Client: The target is a bacterial tetratricopeptide repeat protein. What is its binding site like?

Consultant: It is a mostly helical surface with adjoining loops, mixing charged, polar and aromatic side chains. Every structure and effect described here comes from computer prediction of the interface, not from measurement.

Client: The target sequence is: MCPYLTEPVDHLLRPLFEKRTINETMPGLVTQGPGDPELVNLVRDYVRQEPIASKPELVAALWLYVDELDESHKVSQGIETPTGSYWHAIMHRREGDFDNARHWYRRVGIHPAQSRITSAGGGAGSGTAIGPFDPIDFVDRVERAVRRGDTDLPELVAIQRREWRTLFEWCLEHL

The starting minibinder, 81 residues long, is: REELERRVLQRLVELAQQRKAGEIDIDEFNDKAQAIQIDAAAKGIDIRSIPGYKRVRDRLRRERRLPSMIEVLLEYARVNQ

Here is the predicted structure of the unmutated complex.
Amino acid sequence: MCPYLTEPVDHLLRPLFEKRTINETMPGLVTQGPGDPELVNLVRDYVRQEPIASKPELVAALWLYVDELDESHKVSQGIETPTGSYWHAIMHRREGDFDNARHWYRRVGIHPAQSRITSAGGGAGSGTAIGPFDPIDFVDRVERAVRRGDTDLPELVAIQRREWRTLFEWCLEHL
Amino acid sequence: REELERRVLQRLVELAQQRKAGEIDIDEFNDKAQAIQIDAAAKGIDIRSIPGYKRVRDRLRRERRLPSMIEVLLEYARVNQ
């Protein structure tokens, strides 16, 4: 069967995900880069290839996956959709510009992918069984942890990875 | 190119100064700064790559660890008078 978008992208990206799994990537809540050069080179190659090259939401996501925030920002700042605002907000949260992150999360509005994000790591009153993922609350929790020096708090890193994965999978299904 | 980069940074600095003075709120700052950045990008300019901006951001990252764009812009203005 000739792969459709989801299937061709899964095959194309397999070397990246085998070298750095979702449980290994983005190990810090904030990053100043640079990403691992081998992984960065893979992403640089993939973002020039179809079907990824013509789908900037995927490009922005892959740069985030490898901690290349400035490269992601170049792309996401120009995507004038709620999904583009979402990747843009994640980039700012990951760089530690928390006010800017909240600004762009507010521009997202209600995104269909949010109902798929389970926030089981909700300590202070953010339970997944109660309602949809609250990205503003997540930014607040990340900011507090980072200010305390807890830049790799496992509970929050797990949420960060689930958000990325869920939004990325949503993009593969719908773009 | 250098002159265009300087003009883009000066416009952003003016916005950051207005925000610091309380003349605009944070959302107005972010909206206007975004418009400037998009216009600059159409001309091939990424503010994060402008040498003066990058030098200040890199220094603040070593010292303060998580500078916002406003903090970088205000420091850029301070060291360039």

Consultant: That is our template, meaning the best design so far. Each change is made on the template and compared with it.

Client: Take Asp31 to Phe. This aspartate in binder helix 2 hydrogen bonds to target His103 and forms a salt bridge with target Arg107.

Consultant: Predicted affinity decreases sharply, and no reliable binding pose emerges. Phenylalanine can replace neither polar interaction, which probably explains the loss. Asp31 stays.

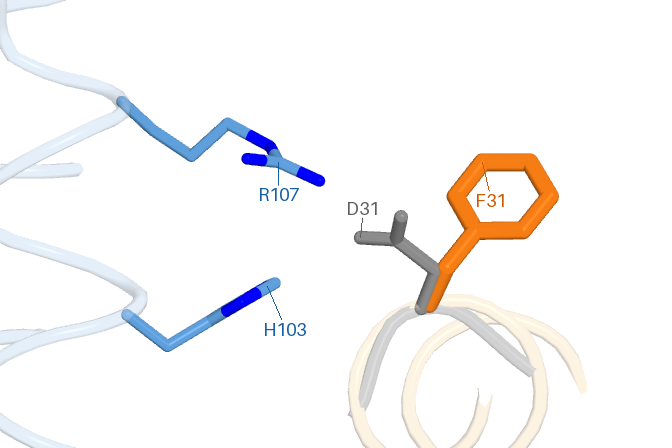
Asp31 to Phe, overlaid on the template pose by target His103 and Arg107, with the old side chain gray, the new one orange and target residues blue. Here and below, any dashes link polar atoms that lie close in one sampled model; the discussion ignores those that don't recur across predictions.

Client: What about Asp27 to Lys? A turn earlier in that helix, Asp27 hydrogen bonds to the target's His103 and pairs with its Arg106.

Consultant: This design underperforms badly in silico and is dropped. Its placement on the target is uncertain, plausibly because a positive charge now faces an arginine that attracts the template's aspartate.

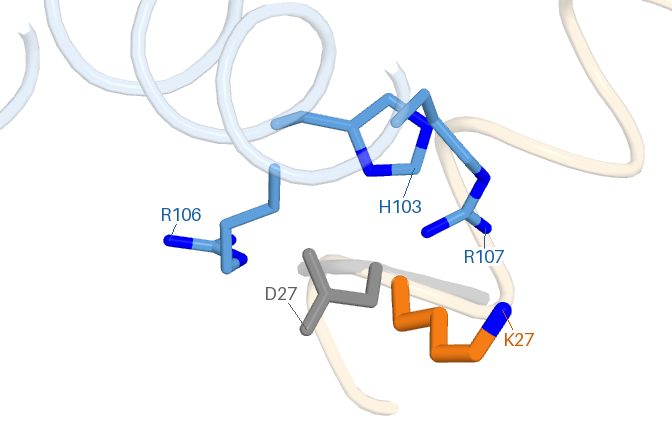
Asp27 to Lys, overlaid on the template pose near target His103, Arg106 and Arg107.

Client: Further along helix 2, Ile38 rests against target Gln77. How does Ile38 to Ser fare?

Consultant: There is a large decrease in predicted affinity. Serine hardly reaches Gln77, suggesting that the bulk of isoleucine is needed to close this part of the interface. Ile38 is kept.

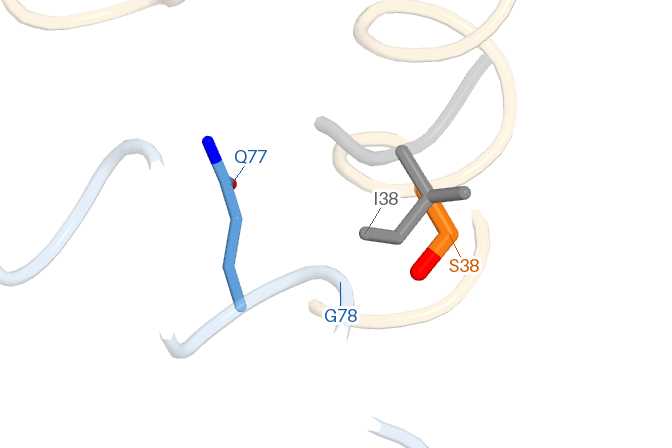
Ile38 to Ser, with target Gln77 and Gly78.

Client: And Ala41 to Ser? This helix 2 alanine only grazes target Gln77.

Consultant: Predicted affinity is essentially unchanged, and the template keeps alanine. Serine makes the same marginal contact, so its hydroxyl seems to find nothing useful to do.

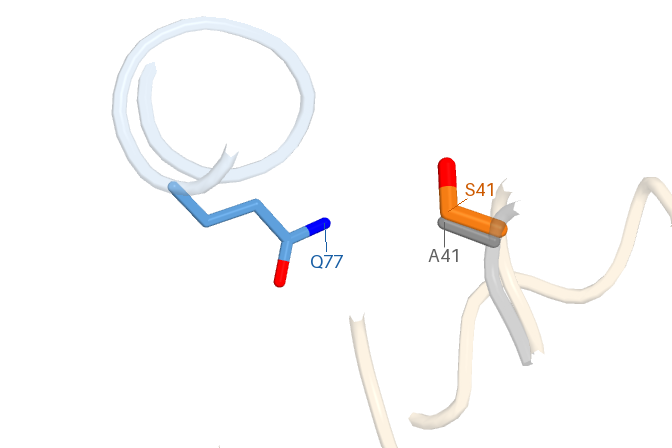
Ala41 to Ser, beside target Gln77.

Client: What does Asp31 to Thr do, where the aspartate engages target His103 and Arg107?

Consultant: It underperforms the template by a wide margin in silico, with no dependable pose. Threonine is small and polar but neutral. Taken with the phenylalanine result, this suggests that the position needs its carboxylate.

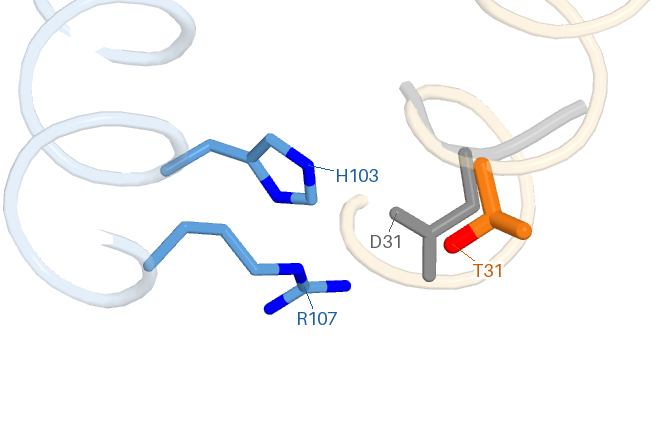
Asp31 to Thr, superimposed on the template pose with target His103 and Arg107.

Client: In binder helix 3, Arg61 lies against Gln32 in a target loop. What comes of Arg61 to Lys?

Consultant: Predicted affinity decreases markedly, and arginine is retained. Lysine still rests on Gln32 and even adds a hydrogen bond to its backbone, so the contacts do not explain the loss.

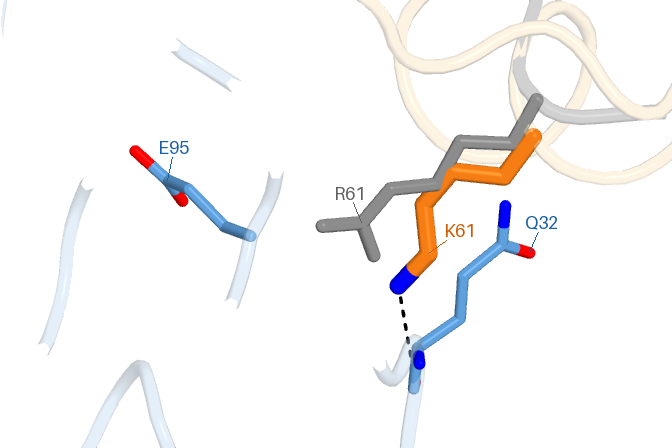
Arg61 to Lys, with target Gln32 and Glu95.

Client: Consider Arg48 to Tyr. From a binder loop, Arg48 forms salt bridges with target Asp70 and Glu95, lies against Asp70 and target His73, and hydrogen bonds to that histidine.

Consultant: Predicted affinity decreases steeply, so Arg48 stays. The binder cannot be placed with confidence. A neutral ring is probably a poor substitute for a cation spanning acidic side chains.

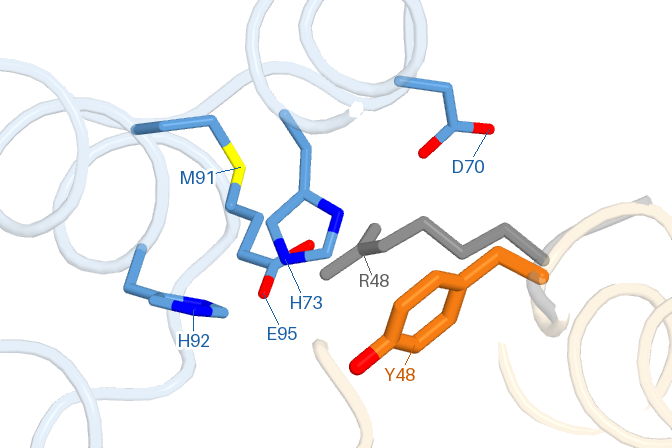
Arg48 to Tyr, overlaid on the template pose among target Asp70, His73, Met91, His92 and Glu95.

Client: Gln37, in binder helix 2, just brushes target His73 and Gln77. What happens with Gln37 to Leu?

Consultant: The design strongly underperforms in silico and is set aside. Leucine skims only Gln77, and contacts shift elsewhere. Binder Arg57 gains a salt bridge to target Glu95, and binder Arg61 gains hydrogen bonding with target Gln32 involving each residue's backbone. Meanwhile, binder Ile38 and Arg48 lose their packing against target Gln77 and Asp70 respectively, and binder Arg65 loses its backbone hydrogen bond to Gln32. Glutamine may help seat the binder despite touching so little.

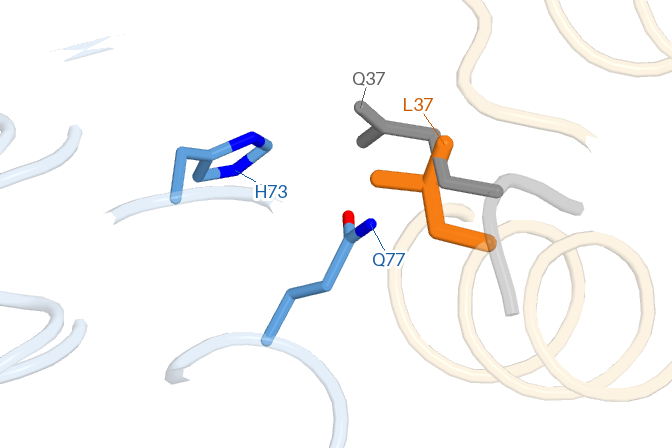
Gln37 to Leu, with target His73 and Gln77.

Client: How about Leu66 to Val? This binder loop residue leans on target Val30.

Consultant: Predicted affinity decreases greatly, and leucine remains. Valine contacts target Gly96 instead, so the shorter side chain apparently gives up a useful hydrophobic contact with Val30.

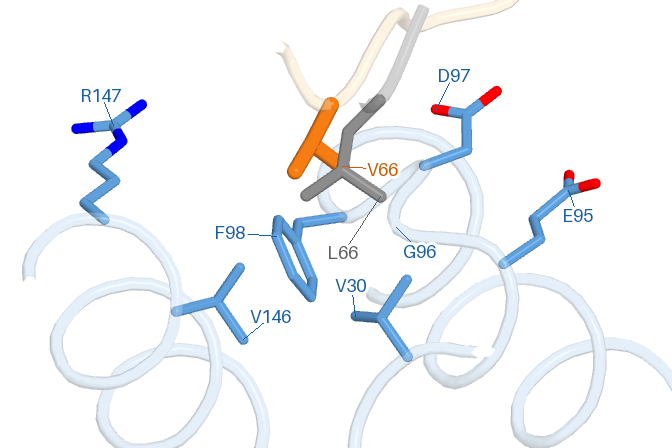
Leu66 to Val, with target residues including Val30, Gly96 and Asp97.

Client: What of Gln37 to Ile, at the glutamine that lightly touches target His73 and Gln77?

Consultant: In silico it underperforms heavily and yields no trustworthy pose, so Gln37 stays. Both hydrophobic replacements do poorly, which hints that polarity matters here, though glutamine's sparse contacts do not show why.

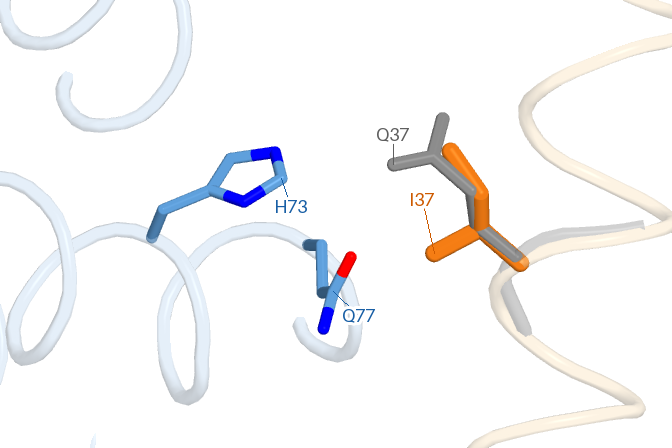
Gln37 to Ile, near target His73 and Gln77.

Client: Take Arg48 to Phe, at the arginine that bridges target Asp70 and Glu95 and bonds to target His73.

Consultant: The result is a large decrease in predicted affinity, and the template stands. The binder's position is again uncertain. Like tyrosine, phenylalanine cannot form salt bridges, which supports the idea that this acidic patch wants a positive partner.

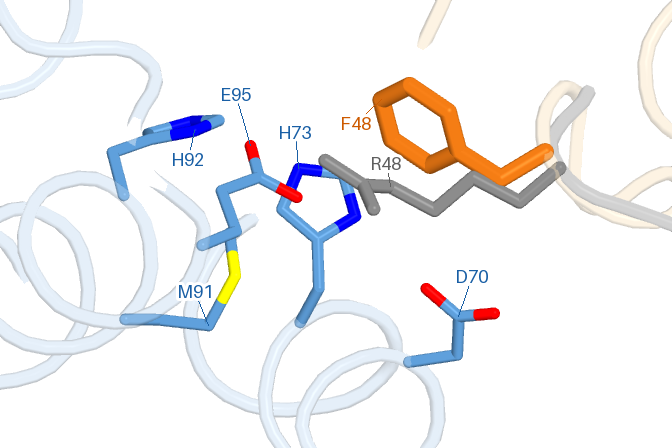
Arg48 to Phe, superimposed on the template pose among target Asp70, His73, Met91, His92 and Glu95.

Client: Binder Asp27 engages target His103 and Arg106. How does Asp27 to Tyr compare?

Consultant: It underperforms severely in silico, with no convincing arrangement on the target, and is discarded. Tyrosine is neutral, so repulsion alone cannot account for both results at this position. Losing the aspartate's salt bridge and hydrogen bond is the likelier shared cause.

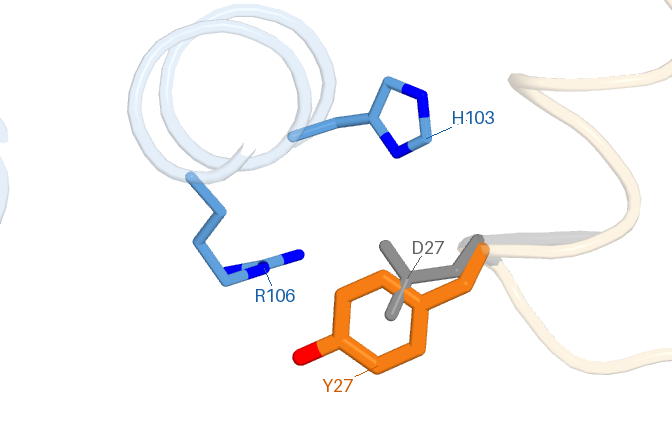
Asp27 to Tyr, overlaid on the template pose with target His103 and Arg106.

Client: And Arg61 to Leu, where the arginine sits against target Gln32?

Consultant: Predicted affinity decreases substantially, so the change is not kept. No clear binding mode appears. A shorter, purely hydrophobic side chain seems unable to stand in for arginine beside this polar residue.

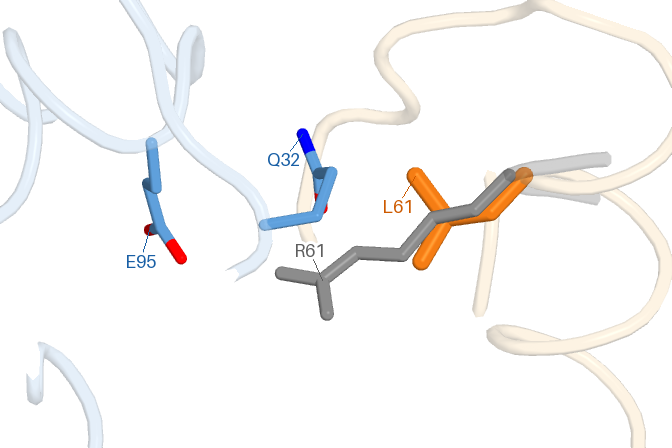
Arg61 to Leu, with target Gln32 and Glu95.

Client: Gln34 in binder helix 2 hydrogen bonds to the backbone of target Gln77 and lies against target Trp104. What does Gln34 to Arg do?

Consultant: It underperforms in silico, though less drastically than the other losing designs so far, and glutamine stays. Arginine keeps both interactions, so the contacts leave the decrease unexplained. Its extra length or charge may carry a cost.

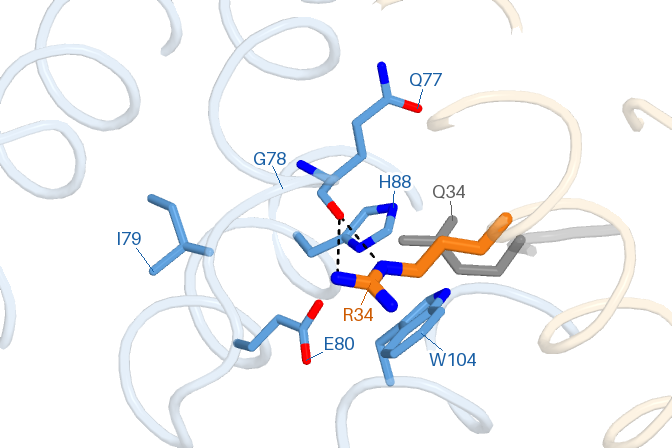
Gln34 to Arg, with target residues including Gln77, His88 and Trp104.

Client: How does Arg61 to Gln fare, again at the contact with target Gln32?

Consultant: Predicted affinity decreases sharply, and the pose is unreliable. Neither lysine's charge, leucine's hydrophobicity nor glutamine's polarity suffices. Arg61 stays, perhaps favored for its reach and flat guanidinium group.

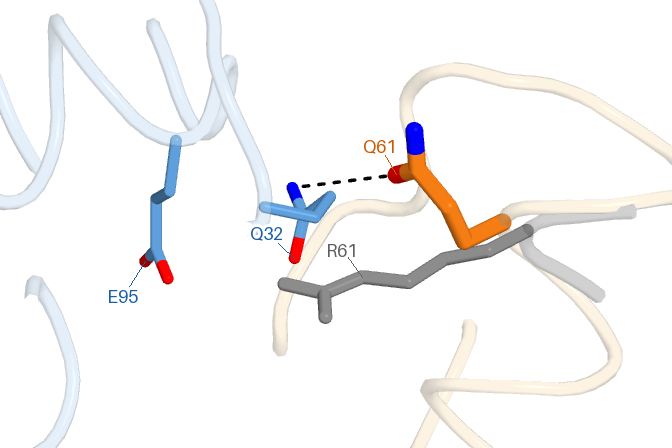
Arg61 to Gln, near target Gln32 and Glu95.

Client: Consider Gln34 to Glu, at the glutamine that meets target Trp104 and the backbone of target Gln77.

Consultant: This design underperforms by a wide margin in silico and is dropped. It finds no well-defined placement. Glutamate has nearly glutamine's shape but, unlike glutamine and arginine, cannot donate a side-chain hydrogen bond to a backbone carbonyl. That may be why it costs more than arginine does.

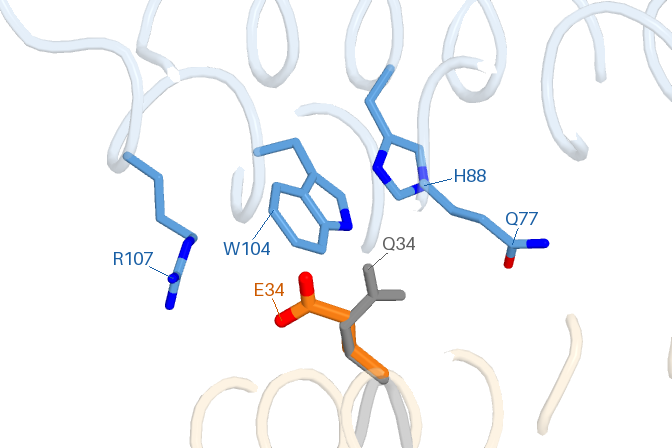
Gln34 to Glu, with target Gln77, His88, Trp104 and Arg107.

Client: Ser68, in a binder loop, makes only faint contact with target Asp97. What about Ser68 to Thr?

Consultant: Predicted affinity increases, and this design becomes the template. Threonine settles against Asp97, although the backbone of binder Met69 loses its hydrogen bond to that residue. The added methyl group probably improves the fit while preserving a hydroxyl suited to polar surroundings.

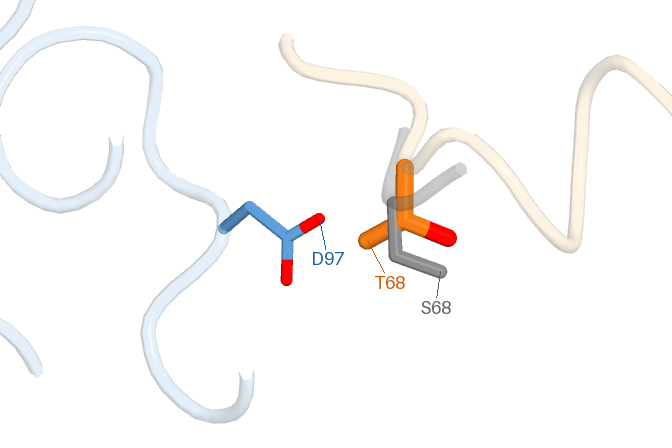
Ser68 to Thr, beside target Asp97.

Client: In that template, Asn30 of helix 2 hydrogen bonds to target Asn100 and lies against both it and target His103. What happens with Asn30 to Phe?

Consultant: It outperforms the Thr68 template in silico and replaces it. Phenylalanine gives up the hydrogen bond but covers target Asp99 as well as Asn100 and His103. Elsewhere, binder Met69 regains its backbone hydrogen bond to target Asp97, while binder Arg48 loses its packing against target Asp70 and its hydrogen bond to target His73, keeping its salt bridges. The ring's broader contact surface plausibly outweighs those losses.

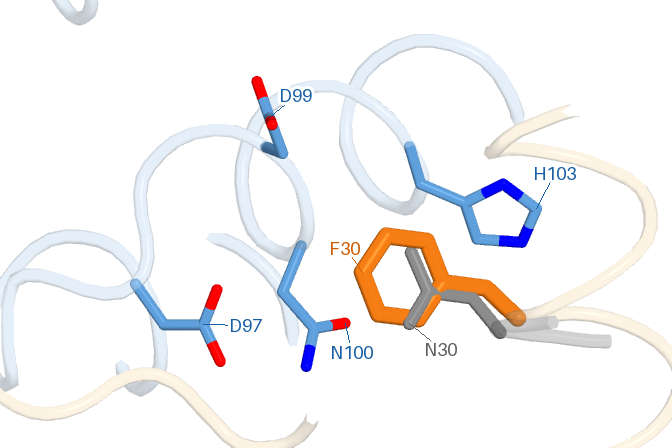
Asn30 to Phe, with target Asp97, Asp99, Asn100 and His103.

Client: Which design is best overall?

Consultant: The one carrying both Ser68 to Thr and Asn30 to Phe. It far outperforms the starting design in silico, and its interface is predicted with confidence. Its sequence is: REELERRVLQRLVELAQQRKAGEIDIDEFFDKAQAIQIDAAAKGIDIRSIPGYKRVRDRLRRERRLPTMIEVLLEYARVNQ

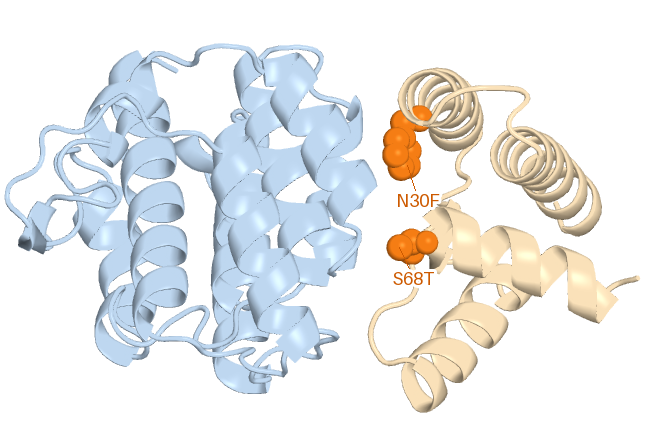
The final complex, with the target pale blue, the binder pale orange and the changed side chains, Phe30 and Thr68, as orange spheres.

Client: So what does this target want from a binder?

Consultant: The predictions favor matched charges. Binder Asp27 and Asp31 suit target His103, Arg106 and Arg107, while binder Arg48 suits target Asp70 and Glu95. Every tested replacement of these charged binder residues greatly decreases predicted affinity.

Along binder helix 2, they favor a neutral hydrogen bond donor at Gln34, a polar residue at Gln37 and hydrophobic bulk at Ile38, while position 41 accepts alanine or serine. Against the target loop bearing Val30 and Gln32, they prefer binder Leu66 and Arg61, and even the conservative swaps to valine and lysine are best avoided.

The predicted gains come from fuller packing, with an aromatic ring at binder position 30 against target Asp99, Asn100 and His103, and threonine at binder position 68 against target Asp97. Overall, the predictions favor filling out those contacts without breaking the salt bridges, shortening the packing side chains, charging position 34 or making position 37 hydrophobic.